Side-chain swaps in a nanobody against a Brevundimonas DUF6894 protein

The surface this nanobody covers on the Brevundimonas DUF6894 domain-containing protein is made of beta strands and one face of a helix. It mixes hydrophobic side chains and exposed strand backbone with charged residues, most of them acidic. None of these binders has been made or assayed, so all structures and outcomes are predictions.

Target sequence: MATYDFILSGVDAEMSLEGAASTDAEAWREAILFLSEMLREKPVREGGAFSLQIIVRNEGREICRVGASAH

Starting nanobody: EVQLVESGGGLVQPGGSLTLSCAASGSVNSNFYYAWYRQAPGKKRELVAGISSSDFYLYMDSVKGRFTISRDNAKNSVYLQMNSLRAEDTAVYYCAADDVDSDGDWYWGQGTLVTVSS

Predicted structure:
Amino acid sequence: MATYDFILSGVDAEMSLEGAASTDAEAWREAILFLSEMLREKPVREGGAFSLQIIVRNEGREICRVGASAH
Amino acid sequence: EVQLVESGGGLVQPGGSLTLSCAASGSVNSNFYYAWYRQAPGKKRELVAGISSSDFYLYMDSVKGRFTISRDNAKNSVYLQMNSLRAEDTAVYYCAADDVDSDGDWYWGQGTLVTVSS
């Protein structure tokens, strides 16, 4: 198990979270799942612009960025 | 059609521990994503911890090492073990869930108050 930082930024304040995964590929897949849950939590159904991004890091090294936006 | 009921909140001294419980009932399935949020007076609601249907979990940095999220699928329950509590952990804690098989919004509990004070 390795420790990963998940840095969530979007319409509101940026926050940092920590998770554990066995591989970079697993952390990548879990970031996509987390992004999907955050999109469903935000009130994007009423329209309007938004931008939501998750940056995944392991010990300072960026593994990936996943995000969604509408303009 | 899903109800979330939190319990376990209360008054505790700094350094103390509490276990929050969230019982889910109704049309619950194994694909639910669960999370604990908290909201202190005058502040925005913030994500504390989440757990996916595959038991992948995330914690906000300020609670890492002190809080543990877990789930018990046989009981449709989610827990938040809170150790080494600090005054800044004082908030109303909400259980929240998303049924990925549904078009609906997340489900939310009514909240349970945690007060950390000497």
């Amino acid at each position: 198990m390795a420790t990963y930082d998940f840095i969530l930024s979007g319409v509101d304040a940026e926050m940092s979270l920590e998770g554990a995964a066995s591989t970079d590929a697993e952390a990548w897949r879990e970031a996509i799942l987390f992004l999907s849950e955050m999109l469903r939590e935000k009130p994007v159904r009423e329209g309007g612009a938004f931008s939501l991004q998750i940056i995944v890091r392991n010990e300072g090294r960026e593994i990936c960025r996943v995000g969604a936006s509408a303009h | 059609e899903v109800q979330l009921v939190e319990s376990g909140g209360g008054l505790v001294q700094p350094g103390g521990s509490l276990t929050l419980s969230c019982a889910a009932s109704g049309s619950v399935n194994s694909n639910f994503y669960y999370a604990w949020y908290r909201q202190a007076p005058g502040k925005k609601r913030e994500l504390v911890a989440g757990i996916s249907s595959s038991d992948f979990y995330l914690y906000m940095d300020s609670v890492k090492g002190r809080f543990t999220i877990s789930r018990d699928n046989a009981k449709n329950s989610v827990y938040l073990q809170m150790n080494s509590l600090r005054a800044e952990d004082t908030a109303v804690y909400y259980c929240a869930a998303d049924d990925v098989d549904s078009d609906g919004d997340w489900y939310w509990g009514q909240g349970t108050l945690v007060t950390v004070s000497s």

Numbering runs sequentially along each chain, with no antibody scheme. Each design is built on and compared with the working design, meaning the best so far, which is initially the starting nanobody.

F56R underperforms in silico by a wide margin. Binder Phe56, in CDR2, rests against target Phe6 and Glu30, and with arginine there no reliable complex is predicted. Arginine could in principle pair with Glu30, but that apparently cannot replace the packing of a ring.

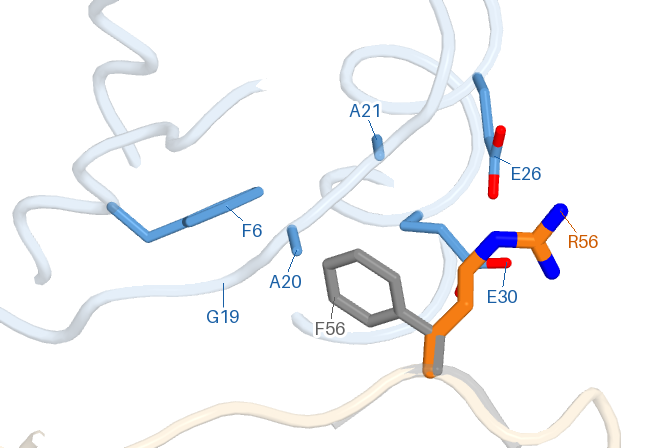
F56R laid onto the earlier pose, with the old side chain gray, the new one orange and target residues including Phe6 and Glu30 blue. Each close-up shows one of several predicted models, with close polar atoms joined by dashes; the text counts only contacts that most of the models share.

Y57K+D98R also underperforms heavily. Binder Tyr57 in CDR2 only grazes target Glu18, Gly19 and Ala20, whereas Asp98 in CDR3 forms a salt bridge with target Arg40. The variant has no dependable binding mode. Putting a positive charge beside Arg40 is the likelier cause, though the swaps are not separated.

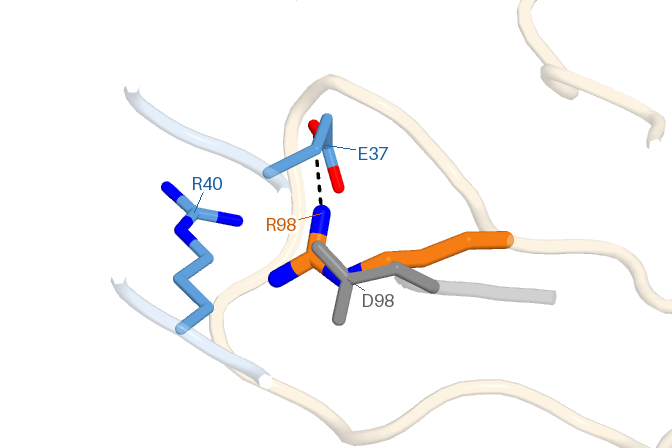
D98R with target Glu37 and Arg40.

On its own, D98L greatly underperforms the working design. Binder Asp98 lies close to target Glu37 as well as Arg40, so leucine removes a like-charge pairing along with the salt bridge. No convincing complex remains, suggesting that the attraction matters more than the repulsion.

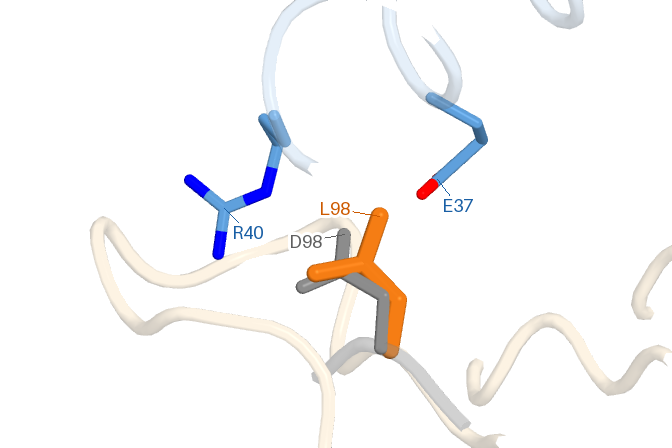
D98L overlaid on the earlier pose beside target Glu37 and Arg40.

With F56N+L58W+V100K, the design underperforms severely in silico. Binder Leu58 in CDR2 sits against target Phe6, Leu17 and Phe34, while Val100 in CDR3 brushes target Glu37. After the swaps, the nanobody's placement is uncertain. Tryptophan may crowd the hydrophobic patch just as asparagine gives up the neighboring ring's packing, but the blame cannot be divided.

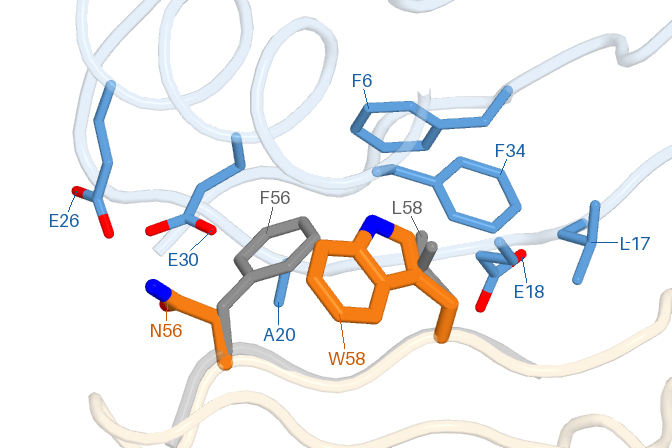
L58W and F56N on the earlier pose, near target Phe6, Leu17, Glu30 and Phe34.

Y33H+V100N+G104S underperforms by a large margin. In the working design, CDR1 Tyr33 leans on target Glu37, Val100 hardly reaches it, and CDR3 Gly104 makes a backbone hydrogen bond to target Arg40. The variant cannot be placed reliably. A smaller, more polar ring or the loss of glycine's flexibility could each contribute.

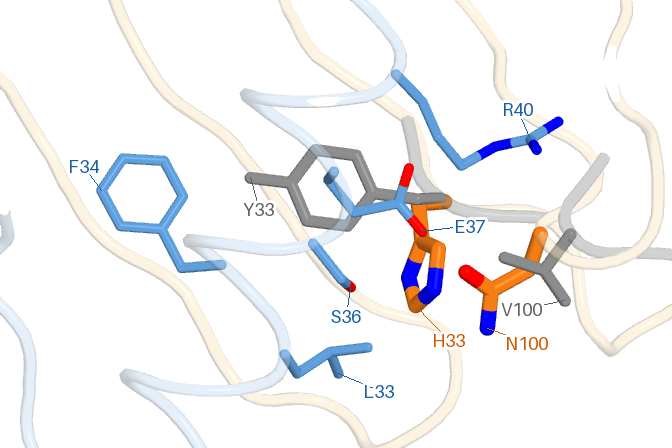
Y33H and V100N on the earlier pose, with target Phe34, Glu37 and Arg40.

The single swap D98S strongly underperforms in silico. Serine is small and polar, yet like leucine it yields no trustworthy complex. Polarity alone thus seems insufficient at this binder position, which points to the negative charge that aspartate offers target Arg40.

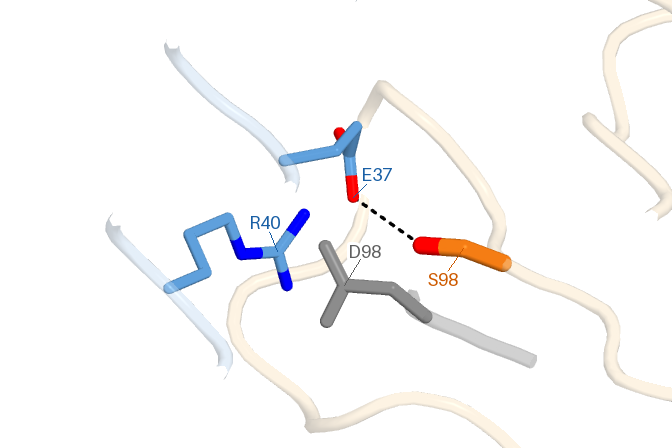
D98S next to target Glu37 and Arg40.

Y33F+Y57D+L58F outperforms in silico and becomes the working design. Binder Phe33 keeps the contact with target Glu37, so the tyrosine hydroxyl looks dispensable, and Asp57 stays as peripheral as its predecessor. Phe58 meets target Leu17 and Phe34 but lacks leucine's contact with Phe6. Elsewhere, binder Ser52 gains a hydrogen bond to target Glu30 and Phe56 settles against target Gly19 and Ala20, while framework Lys44 loses its salt bridge to target Asp12. Closer seating of CDR2 may explain the gain, though no single swap can claim it.

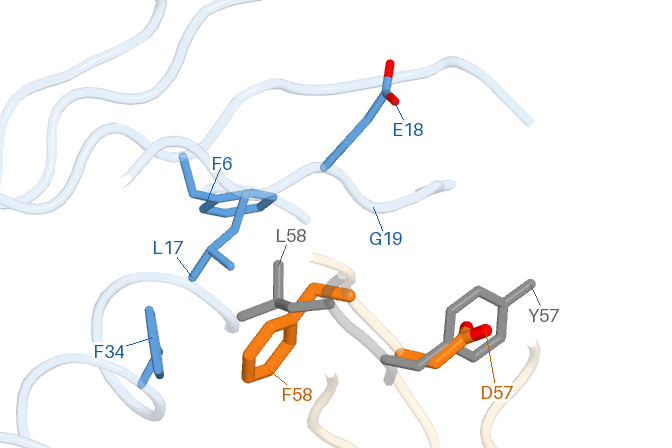
L58F and Y57D with target Phe6, Leu17, Glu18, Gly19 and Phe34.

Against this new working design, Y59L+S102K+D105Y underperforms sharply. Binder Tyr59 in CDR2 pairs backbone to backbone with target Glu18. In CDR3, Ser102 makes a backbone hydrogen bond to target Arg40, and Asp105 forms a salt bridge with target Arg45. No clear binding mode survives, perhaps because adding a lysine and removing an aspartate makes the loop a poorer partner for those arginines.

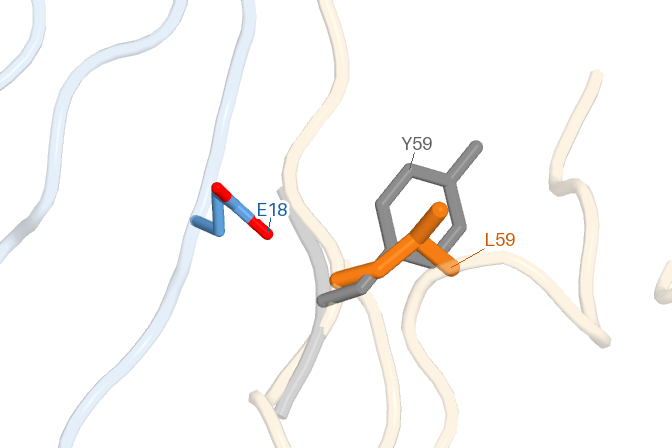
Y59L superimposed on the earlier pose beside target Glu18.

S52G+Y59F+D99Y likewise underperforms by a long way. Glycine removes the CDR2 hydroxyl that bonds to target Glu30, a plausible reason why the complex becomes uncertain. Binder Tyr59 and Asp99 bond through backbone to target Glu18 and Arg40 respectively, so their contacts say little about the cost of changing those side chains.

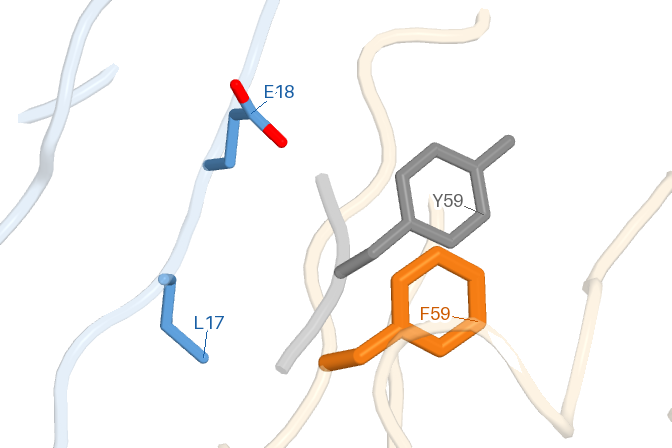
Y59F alongside target Leu17 and Glu18.

The pair D57P+Y59I outperforms in silico, and both swaps are carried forward. Binder Pro57 only skims target Glu18 and Gly19, and Ile59 retains the backbone bond to Glu18. The new contacts appear elsewhere: binder Phe58 reaches target Phe6 and Glu30, and framework Tyr37 meets target Glu41. Proline restricts the backbone and isoleucine favors an extended strand, so together they may hold CDR2 in a shape that suits the target.

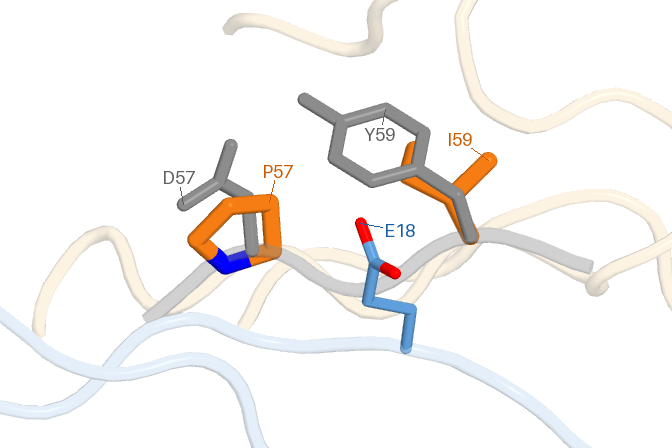
Y59I and D57P with target Glu18.

F56E underperforms drastically. In the working design, binder Phe56 lies across target Phe6, Gly19, Ala20, Ala21 and Glu30, and glutamate leaves no credible complex. Since both charges now fare badly here, the site appears to want a nonpolar face, and repulsion from Glu30 may add to the penalty.

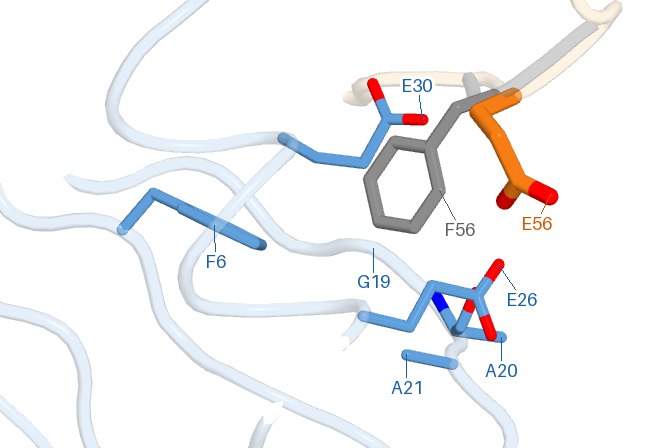
F56E placed on the earlier pose among target Phe6, Gly19, Ala20, Ala21, Glu26 and Glu30.

A design carrying F33S substantially underperforms in silico. Binder Phe33 covers Phe34 and Glu37 on the target helix, and with serine the prediction finds no settled arrangement. The short side chain probably cannot reach the surface that the ring covers.

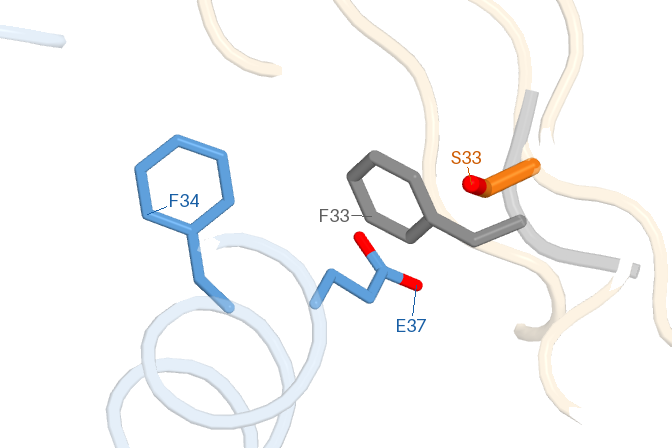
F33S facing target Phe34 and Glu37.

F56L+D98T underperforms by a wide margin. Leucine keeps binder position 56 hydrophobic but gives up the flat ring against the target strands, and threonine cannot form the salt bridge to target Arg40. No reliable complex emerges. Losing Asp98 is already very costly alone, so this says little about whether leucine would be tolerated.

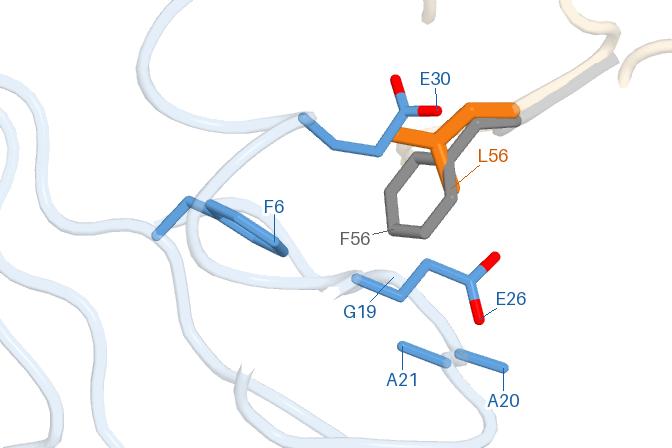
F56L on the earlier pose, with target Phe6, Ala20 and Glu30 among the residues drawn.

With F58A, the design greatly underperforms in silico. A complex is still predicted, but where binder Phe58 presses against target Phe6, Leu17, Glu30 and Phe34, alanine makes only glancing contact with Glu18 and Phe34. Framework Asp61 also loses a hydrogen bond to target Ser16, along with its unfavorable proximity to target Asp5. An underfilled hydrophobic patch is the likely problem.

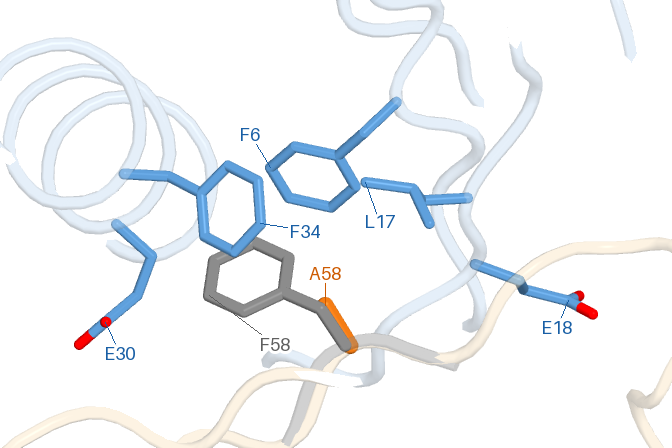
F58A amid target Phe6, Leu17, Glu18, Glu30 and Phe34.

S52R underperforms too, though less severely. Binder Arg52 trades serine's hydrogen bond to target Glu30 for packing against target Leu33. Binder Ser54 loses its own bond to Glu30, Phe58 stops touching that residue, and Trp106 loses its bond to the backbone of target Glu37. A new contact between framework Leu47 and target Met38 does not make up the difference. Despite its complementary charge, arginine seems too long for this spot.

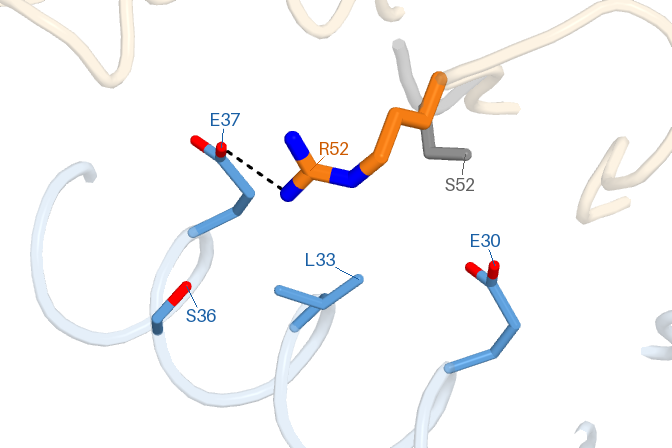
S52R with target Glu30, Leu33, Ser36 and Glu37.

In silico, F33R underperforms heavily. Arginine might look like a partner for target Glu37, but replacing the ring that lies on Phe34 and Glu37 leaves the binding mode unresolved. Taken with the serine result, this suggests that binder position 33 contributes mainly through packing.

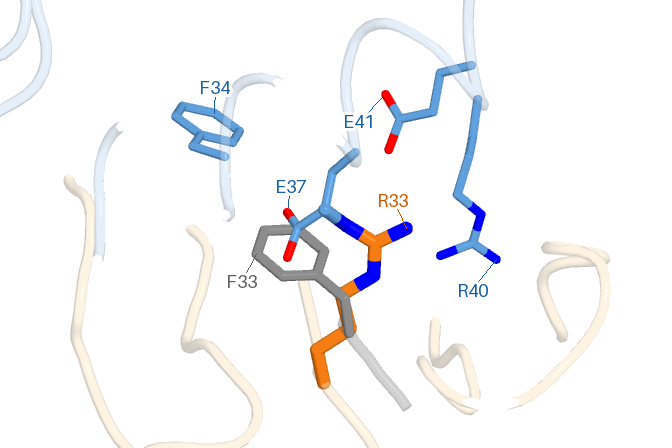
F33R near target Phe34, Glu37, Arg40 and Glu41.

F56Y+G104R underperforms the working design by a large margin. Binder Tyr56 gains a hydrogen bond to target Glu26 and still touches Ala20, Ala21 and Glu30, but it leaves Phe6 and Gly19, and binder Ser54 loses its bond to Glu30. Arg104 preserves the backbone bond to target Arg40 while adding a positive charge in that neighborhood. Either the shifted ring or the replaced glycine could be responsible.

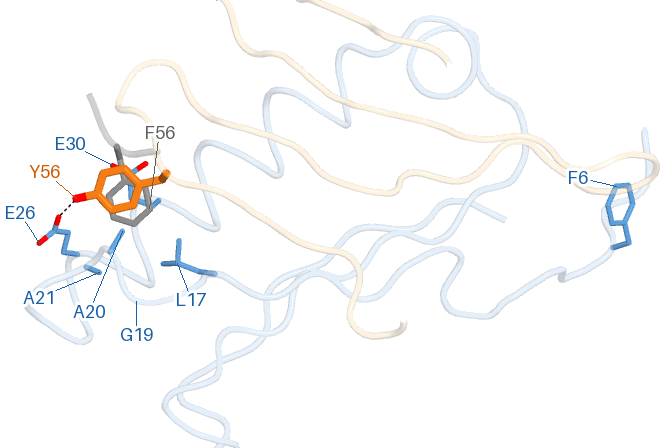
F56Y with target Phe6, Leu17, Gly19, Ala20, Ala21, Glu26 and Glu30.

F58L outperforms in silico and is kept. It restores the starting leucine, which contacts target Phe6, Leu17 and Phe34 without touching Glu30 as the ring does. Binder Phe33 loses contact with target Phe34, and Trp106 loses its bond to the backbone of target Glu37, so the contacts do not readily explain the gain. Leucine may fill the patch more comfortably than phenylalanine while supplying the bulk that alanine lacks. A swap that arrives in a successful group, as L58F does, is not necessarily the useful one.

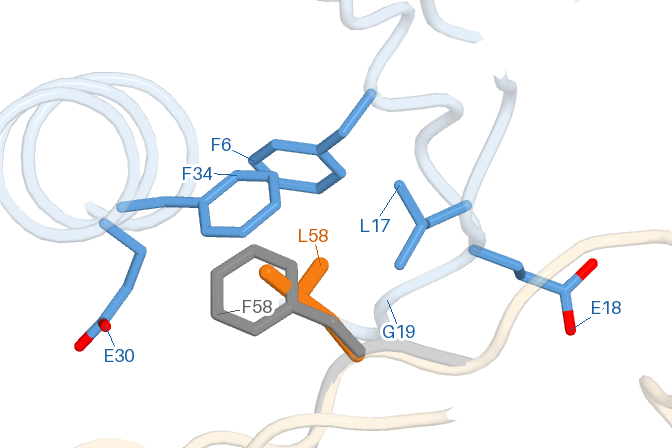
F58L among target Phe6, Leu17, Glu30 and Phe34.

The best design overall differs from the start by Y33F+Y57P+Y59I. It far outperforms the starting nanobody in silico, and its interface is predicted with confidence.

Final nanobody: EVQLVESGGGLVQPGGSLTLSCAASGSVNSNFFYAWYRQAPGKKRELVAGISSSDFPLIMDSVKGRFTISRDNAKNSVYLQMNSLRAEDTAVYYCAADDVDSDGDWYWGQGTLVTVSS

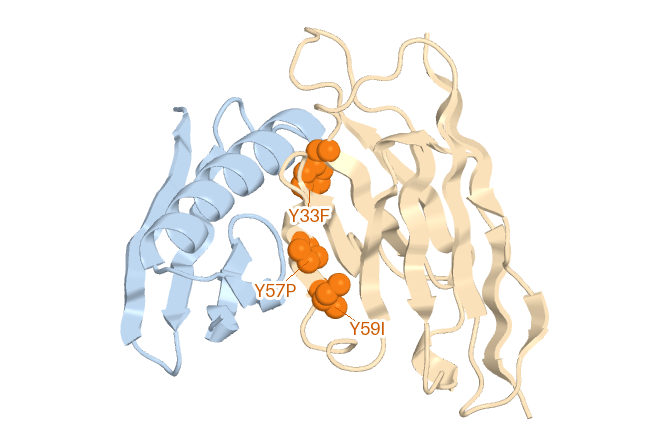
The whole final complex, with the target pale blue, the binder pale orange and the side chains changed by Y33F+Y57P+Y59I as orange spheres.

For this target, the predictions favor well-fitted hydrophobic side chains over target Phe6, Leu17 and Phe34. That means phenylalanine at binder position 56 and leucine at 58, supported by framework Leu47. Along the helix, they favor an aromatic ring at binder position 33 against target Glu37, aspartate at 98 to pair with target Arg40, and small hydrogen-bonding residues, Ser52 and Ser54, facing target Glu30.

Binder Pro57 and Ile59 are favored as a pair, possibly for shaping the stretch that bonds to the backbone of target Ser16 and Glu18. The modelled interface also uses binder Trp106 and Trp108 against the helix, and salt bridges from binder Lys44 and Lys64 to target Asp12 and Glu18, although no swap probes these positions.

The predictions argue against a charge at binder position 56, serine or arginine at 33, a very small residue at 58, and any loss of the acid at 98. They also discourage adding arginine simply because the target is acidic: at 33, 52 and 56, it underperforms despite a glutamate close by.